Designing a minibinder against a lipoprotein

The target was a lipoprotein, or possibly one domain of it, with this sequence: MNMQEAASRADLMLDDTFAAIKPEVVWTHGVTTAGSCDLSRRRTVMTEISEQRRGALLGLIDRFWRKSGYEITAVNNSEEFPAVYAKSVDGFGISLSIGGKGQAFFEVATPCVEGSAVAEPTTKPNGPDYRGGPIPRPNVRSDFWSAESSGQPSPSAP

The starting design was a helical minibinder of 72 residues: MSKKLKKVRNKLKLFAKLHKDKIVEAVIEAFEAMVKAGMSEKATINNVIKMLEKASRAEYYSLIDLAEKQLK

The two are predicted to dock like this:
């Protein structure tokens, strides 16, 4: 397996993961980084994930990755910055990290593979493509994912 | 080393180990040098935040947010 083949595999893992998130979140590509024998693919969630909903996202992802045959290798249950880490049977690491300002970040790290050129990901984001510039903090509200307390749902329309 | 500095250092180390991130490894080296030189807690954490912001990587936002929380 070379780096391009590994990158394509990582992209499929991310595509499958995002397809499992219901209701749908808006996302954009993060940077691809390469070491001497590995690379990482990233996606930034542009939908704001409220404190009320972060557990739902983490739980959904934990269940989906287990169903996908990944082994959960670490879970950070801390209130501050929870995260889930998993590994495919062929050694691809995948993670979800929650930030403090409605943020969610996905990353896939490949195993050590043969060096090659690596093309950019081809899946089109379902929102703006920020490649080539700074990625803003999450700026898309979702009735489900951005909801706060059950007593004060915010209308999404003007 | 203070409790706040330990929290920032431990998160940086965990992130760098799990993601094999060379930028965060360099931030850790700078952090340890600042602590050894006797830089204040606030100055050390602020410099870590600035280094992470300069990298302009969205995946570092959680590290920045953790570090900013320690300044409050």
């Amino acid at each position: 397996m070379n780096m391009q083949e590994a990158a394509s595999r990582a992209d499929l893992m991310l595509d499958d993961t995002f397809a499992a998130i219901k209701p749908e979140v808006v996302w954009t590509h993060g940077v691809t980084t390469a070491g001497s024998c590995d690379l990482s693919r990233r996606r930034t969630v542009m939908t704001e994930i409220s404190e009320q909903r972060r557990g739902a996202l983490l739980g959904l992802i934990d269940r989906f990755w287990r169903k996908s045959g990944y082994e959960i290798t670490a879970v950070n249950n801390s209130e501050e910055f929870p995260a889930v880490y998993a590994k495919s049977v062929d050694g691809f690491g995948i993670s979800l990290s929650i930030g403090g300002k409605g943020q969610a970040f996905f990353e896939v790290a490949t195993p050590c593979v043969e060096g090659s050129a690596v093309a950019e990901p081809t899946t089109k984001p379902n929102g703006p493509d920020y490649r080539g510039g700074p990625i803003p903090r999450p700026n898309v509200r979702s009735d489900f994912w951005s909801a706060e307390s059950s007593g004060q749902p915010s209308p999404s329309a003007p | 080393m203070s409790k706040k500095l330990k929290k920032v250092r431990n998160k940086l180390k965990l992130f760098a180990k799990l993601h094999k991130d060379k930028i965060v490894e360099a931030v850790i080296e700078a952090f340890e040098a600042m602590v050894k030189a006797g830089m204040s807690e606030k100055a050390t954490i602020n410099n870590v935040i600035k280094m992470l912001e300069k990298a302009s990587r969205a995946e570092y936002y959680s590290l920045i947010d953790l570090a900013e929380k320690q300044l409050k």

The site lay on a set of the target's strands, which carry Arg42, Ala74, Tyr85, Ser97, Gly100, Gln103, Phe105 and Glu107. Around them ran loops bearing Val31, Glu80, Phe81, Lys101 and the stretch from Pro134 to Arg137. Each variant was made from the best design so far, called the template, and compared with it. All structures and outcomes here are a model's predictions, unverified by experiment.

The first variant was Glu59→Lys/Leu66→Glu, both in the binder's fourth helix. The starting design had no reliable placement on the target, so neither old residue had known contacts. Think of the pair as a predicted downgrade to binding. Reversing one charge and adding another in place of a hydrophobic side chain left the binder unplaced, with no contacts to explain the decline.

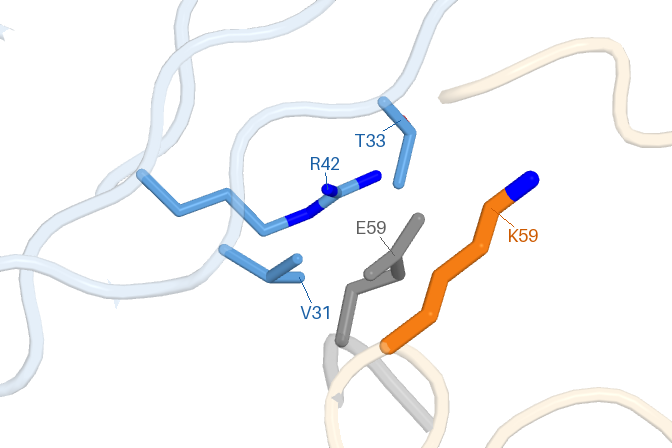
Glu59→Lys near target Val31, Thr33 and Arg42, with the old binder laid onto the new pose, the old side chain in gray, the new one in orange and target residues in blue. Each close-up shows one of several predicted models, with close polar atoms joined by dashes; the text counts only contacts that most of the models share.

Glu59→Gln/Ser62→Glu moved a negative charge about one turn along the same helix, again from positions with no established partners. Relative to the template, it was predicted to be detrimental to binding. The model still could not settle on a pose.

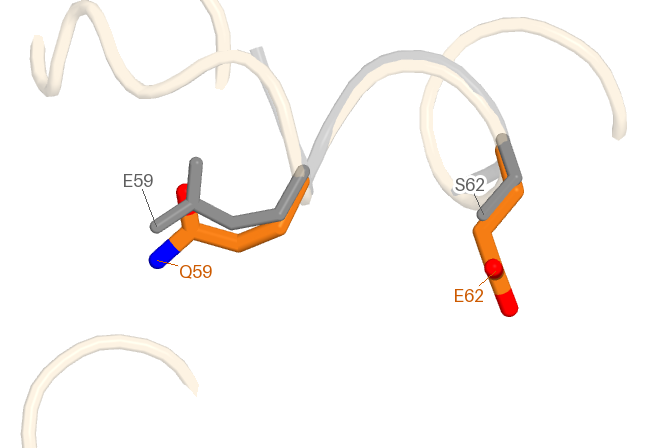
Glu59→Gln/Ser62→Glu, with no target residue near enough to draw.

Arg57→Val/Ala58→Tyr removed a charge from the loop before the fourth helix and added a ring to the helix itself. With these substitutions, the binder was expected to bind worse than the template. Its placement was uncertain both before and after, so the cause was unclear.

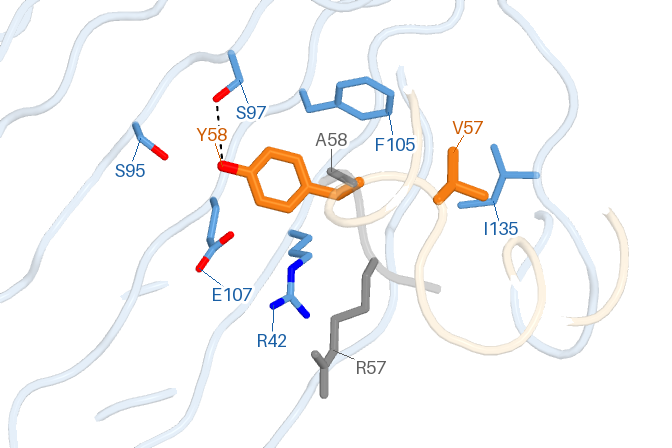
Arg57→Val/Ala58→Tyr beside target residues including Arg42, Phe105, Glu107 and Ile135.

Tyr61→Ser traded a large aromatic side chain in the fourth helix, as yet without known partners, for a small polar one. The model counted this as a step down in binding. No dependable pose emerged, and the starting design remained the template.

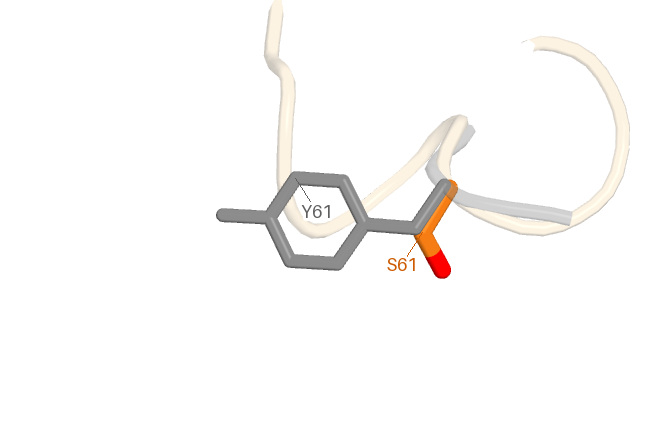
Tyr61→Ser, with no target residue within drawing range.

Leu63→Tyr put an aromatic ring two positions further along, where the leucine likewise had no assignable contacts. It was predicted to be highly beneficial for binding. The binder now took up a defined pose, with Tyr63 against the target's Phe81. A broad ring is a good partner for an exposed phenylalanine, and this pairing may have anchored the helix. The variant became the template.

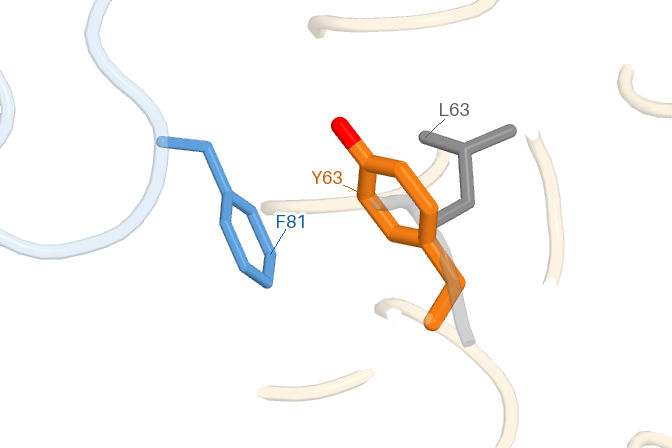
Leu63→Tyr next to target Phe81.

Next came Ser62→Leu. The binder's serine sat against the target's Phe81 and Gly99, and it hydrogen-bonded to Gln103 and the backbone of Gly100. Carrying leucine there, the binder was predicted to bind far worse than the template, and its pose became unreliable. Glycines let a helix approach a strand very closely, so leucine probably lacked room, besides having no hydroxyl for hydrogen bonding.

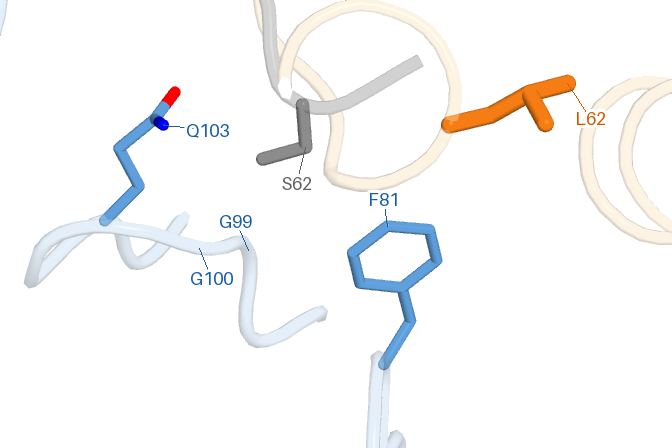
Ser62→Leu overlaid on the template's pose, with target Phe81, Gly99, Gly100 and Gln103.

Arg57→Leu/Tyr63→Leu changed an arginine that lay against the target's Val31, close to the like charge of its Arg42, and the tyrosine that met Phe81. Think of this as a large downgrade in computed binding. The model could no longer place the binder. Any relief of charge repulsion was apparently outweighed. Losing the tyrosine was a plausible cause, although the two substitutions could not be separated.

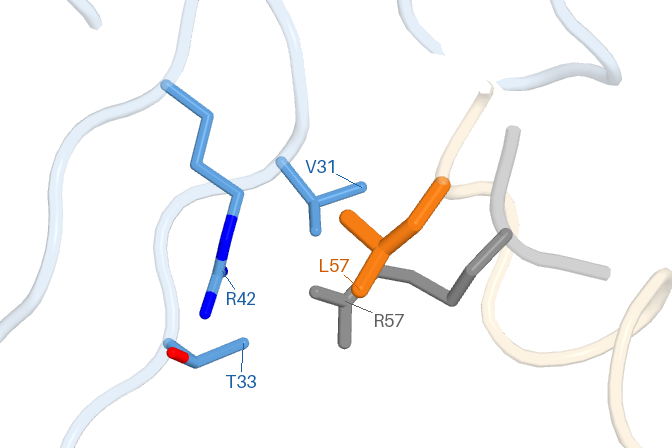
Arg57→Leu near target Val31, Thr33 and Arg42.

In Leu14→Val/Glu59→Asn, the old leucine in the first helix only grazed the target's Asn76, while the glutamate rested on its Phe105. The pair was predicted to be strongly detrimental, and no clear pose survived. Asparagine may have been too short to cover Phe105. Both new residues also favor helices less than the old ones, so either could have contributed.

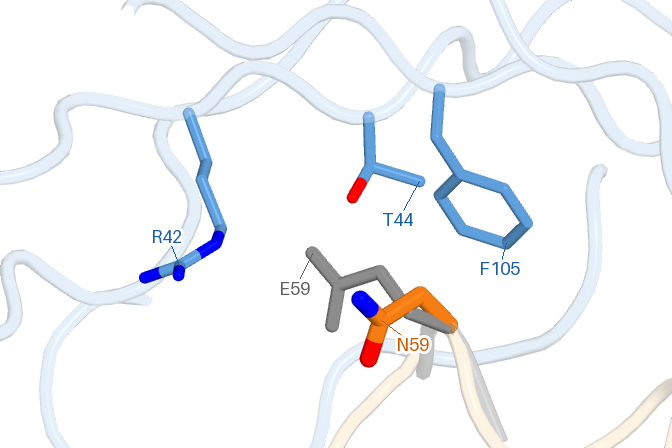
Glu59→Asn overlaid on the template's pose, with target Arg42, Thr44 and Phe105.

Lys11→Asn/Tyr63→Leu replaced the ring beside the target's Phe81 together with a first-helix lysine, which formed a salt bridge with the target's Glu80 and a hydrogen bond with its Ser78. This binder was expected to bind much worse than the template. It kept a pose, but a rearranged one. Its Asn11, Leu14, Phe15 and Leu63 all gathered around Phe81, and its Glu59 paired with the target's Arg42.

The lysine's polar contacts were gone, however. So were the hydrogen bonds from binder His19 to target Tyr85 and from binder Ser62 to target Gly100, and binder Ala58 came away from target Phe105. Extra contact with Phe81 seemingly could not make up for losses across the rest of the site.

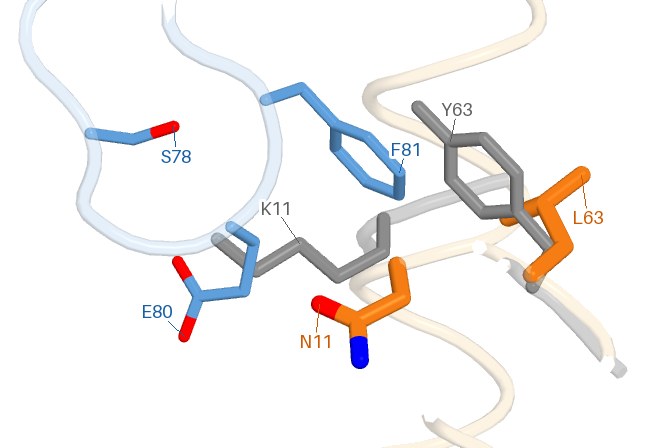
Lys11→Asn/Tyr63→Leu with target Ser78, Glu80 and Phe81.

Tyr61→Asn altered a residue that lay along the target's Arg137 and hydrogen-bonded to the backbone of its Ile135. The prediction was a major setback for binding, with no trustworthy pose. Asparagine can donate a hydrogen bond, but it probably could not reach that backbone, and it offers no ring for the arginine to lean on.

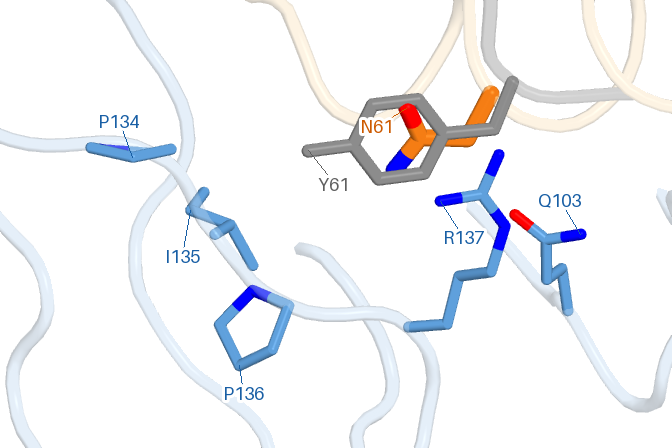
Tyr61→Asn with target Gln103 and the loop from Pro134 to Arg137.

Phe15→Tyr/Leu18→Phe made two substitutions in the first helix. Phe15 had no persistent contact with the target, and Leu18 touched its Tyr85. Relative to the template, the pair was predicted to be beneficial. Tyr15 still had no steady partner, while Phe18 reached the target's Ala74 as well as Tyr85. The wider ring may have covered this hydrophobic patch more fully, though neither substitution was tested alone. Both were carried into the new template.

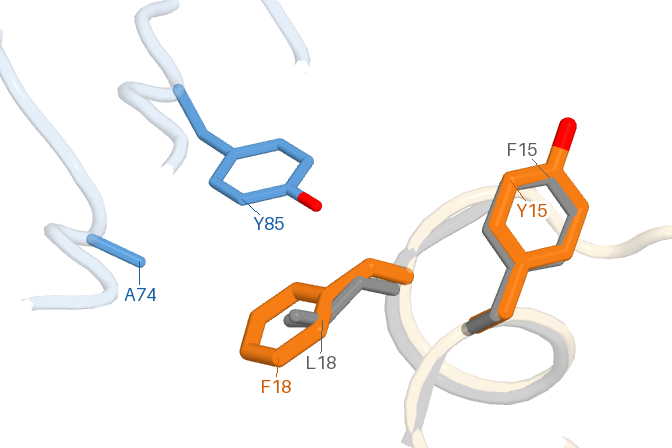
Phe15→Tyr/Leu18→Phe with target Ala74 and Tyr85.

Tyr61→Phe removed only the hydroxyl from a tyrosine that now touched the target's Gln103 and Arg137 and still hydrogen-bonded to the Ile135 backbone. With phenylalanine, the binder was modelled as binding far worse than the template. The ring stayed against the target's Ile135, Pro136 and Arg137, but the hydrogen bond was lost, and the binder's Phe18 slipped off the target's Ala74. The hydroxyl probably helped set the position of the whole binder. Taken with the asparagine result, this suggested that the site needed both the ring and the polar tip.

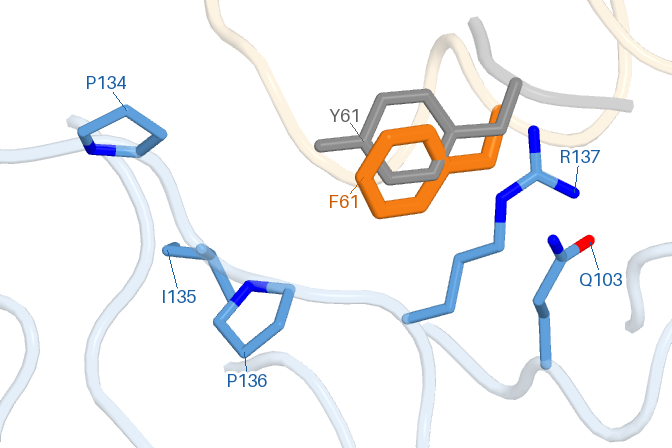
Tyr61→Phe with target Gln103, Pro134, Ile135, Pro136 and Arg137.

Ser56→Glu added a charge in the loop before the fourth helix, where the serine made no lasting contact with the target. Think of it as a steep downgrade in predicted binding. The pose became uncertain, which the contacts did not explain.

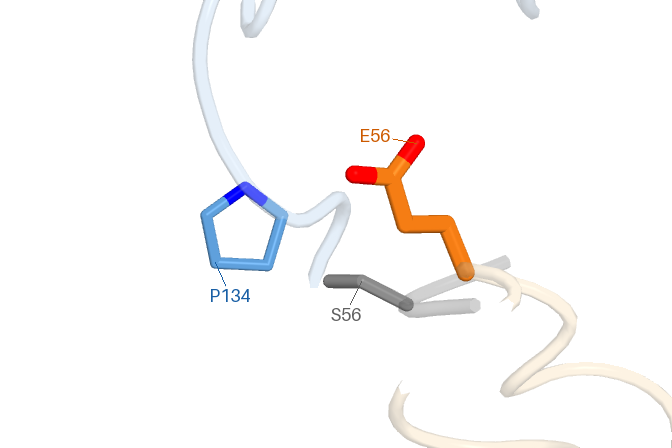
Ser56→Glu overlaid on the template's pose, near target Pro134.

Arg57→Gln/Tyr61→Asp replaced the arginine beside the target's Val31 and Arg42 and the tyrosine that held its Ile135 backbone. The combination was predicted to harm binding severely, and the model found no firm placement. Aspartate might have attracted the target's Arg137, but it has neither a ring nor a hydrogen-bond donor. That fitted the other results at position 61, although the glutamine may have shared the blame.

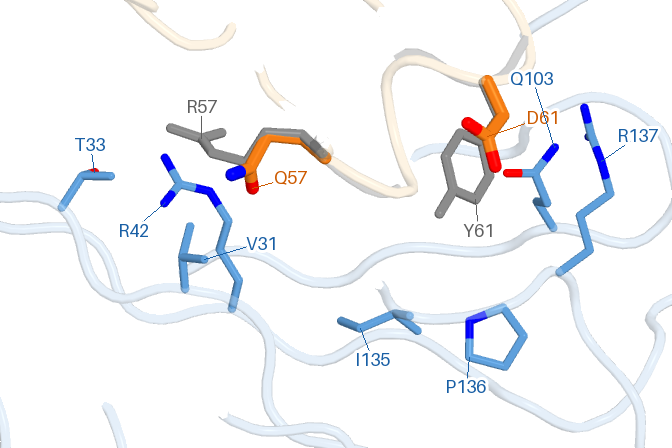
Arg57→Gln/Tyr61→Asp overlaid on the template's pose, with target residues including Val31, Arg42, Ile135 and Arg137.

Arg57→Ser/Ser62→Met shortened that same arginine and lengthened the serine that bonded to the target's Gly100 and Gln103. Carrying both, the binder was expected to bind much more weakly than the template, and it had no settled pose. Methionine is flexible, but like leucine it is bulky and has no hydroxyl. The loss of Arg57 may also have mattered.

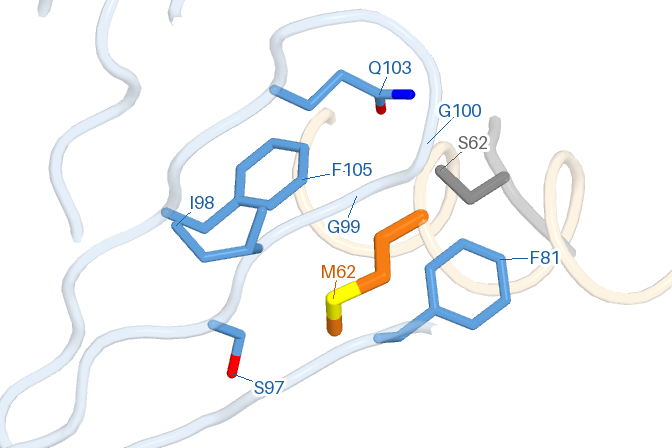
Ser62→Met with target residues including Phe81, Gly99, Gly100 and Gln103.

Ala58→Ile/Glu59→Lys changed two neighbors that both rested on the target's Phe105, with the alanine also touching its Ile135. This was a large step down in modelled binding, and the pose could not be trusted. Branched isoleucine may have crowded a spot that suited a methyl group, and lysine would have brought a positive charge near the target's Arg42. Either could account for the result.

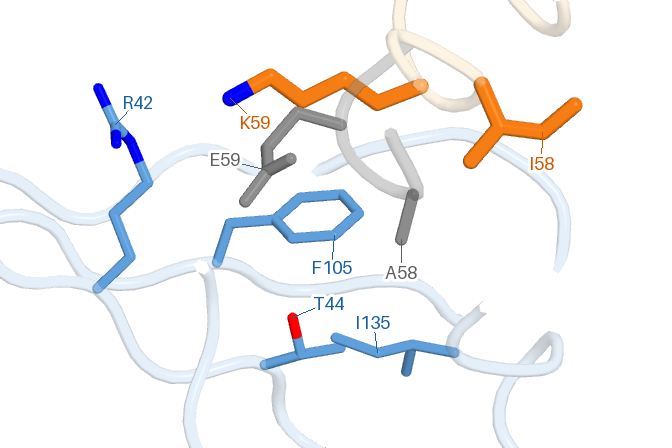
Ala58→Ile/Glu59→Lys overlaid on the template's pose, with target Arg42, Thr44, Phe105 and Ile135.

Ser62→Glu, this time alone, offered a polar replacement for the serine lying against the target's Phe81, Gly100 and Gln103. It was predicted to be highly detrimental, leaving the binder without a convincing pose. Since polar and hydrophobic replacements had fared alike, the likeliest common problem was that all were larger than serine and lacked its hydroxyl.

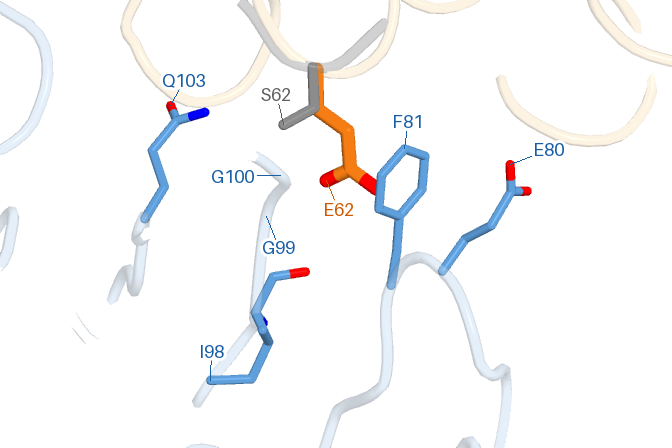
Ser62→Glu overlaid on the template's pose, with target residues including Glu80, Phe81, Gly100 and Gln103.

Ser56→Glu/Ala67→Leu combined the loop substitution with a larger hydrophobic residue in the fourth helix. Neither old residue touched the target consistently. With this pair, the binder was predicted to bind better than the template, and both substitutions were kept. The new residues had no steady target contacts either, but the binder's Leu66 now met the target's Phe81, while its Lys7 lost a salt bridge with the target's Glu80.

Ser56→Glu alone had done badly on the same template, so Leu67 made the difference in that background, perhaps by adjusting how the binder's helices sat together. Whether Leu67 would have helped without Glu56 was not tested.

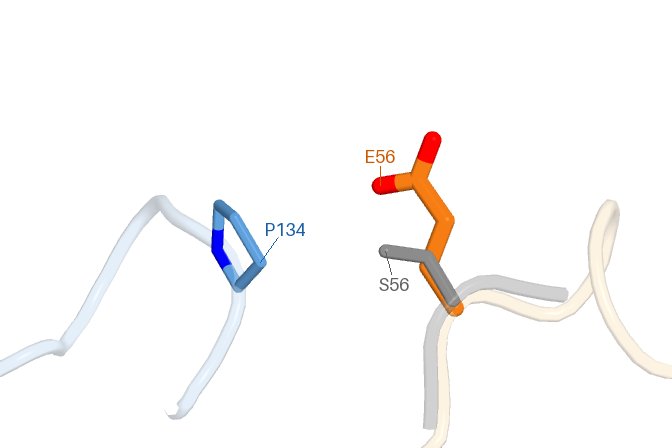
Ser56→Glu near target Pro134.

That variant was the best overall, with a confidently modelled interface and far better predicted binding than the starting design. It carried Phe15→Tyr/Leu18→Phe/Ser56→Glu/Leu63→Tyr/Ala67→Leu, giving this sequence: MSKKLKKVRNKLKLYAKFHKDKIVEAVIEAFEAMVKAGMSEKATINNVIKMLEKAERAEYYSYIDLLEKQLK

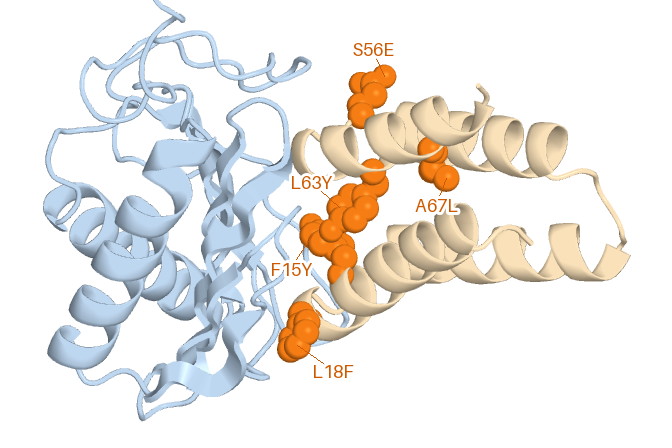
The final complex, with the target in pale blue, the binder in pale orange and the side chains that differ from the start as orange spheres.

For this target, the predictions favor an interface centered on the binder's fourth helix. They call for tyrosine at 61, with its ring against the target's Arg137 and its hydroxyl on the Ile135 backbone. They prefer a small serine at 62, bonded to the target's Gly100 and Gln103, and tyrosine at 63, which joined Leu66 against the target's Phe81. The binder's Ala58 and Glu59 covered the target's Phe105, and its Asp65, never varied, formed salt bridges with the target's Lys101 and Arg137.

On the first helix, the predictions favor lysine at 11 for the target's Glu80 and an aromatic ring at 18 over its Ala74 and Tyr85, though both were tested only in pairs. The binder's His19, also never varied, hydrogen-bonded to the target's Tyr85, Ser97 and Glu107.

The predictions argue against enlarging position 62, giving up either the ring or the hydroxyl at 61, and introducing Glu56 without Leu67. More tentatively, they discourage bulk at 58 and replacing Glu59 or Arg57. That arginine sat near a like charge on the target, yet every variant that removed it, always alongside another substitution, was predicted to bind worse.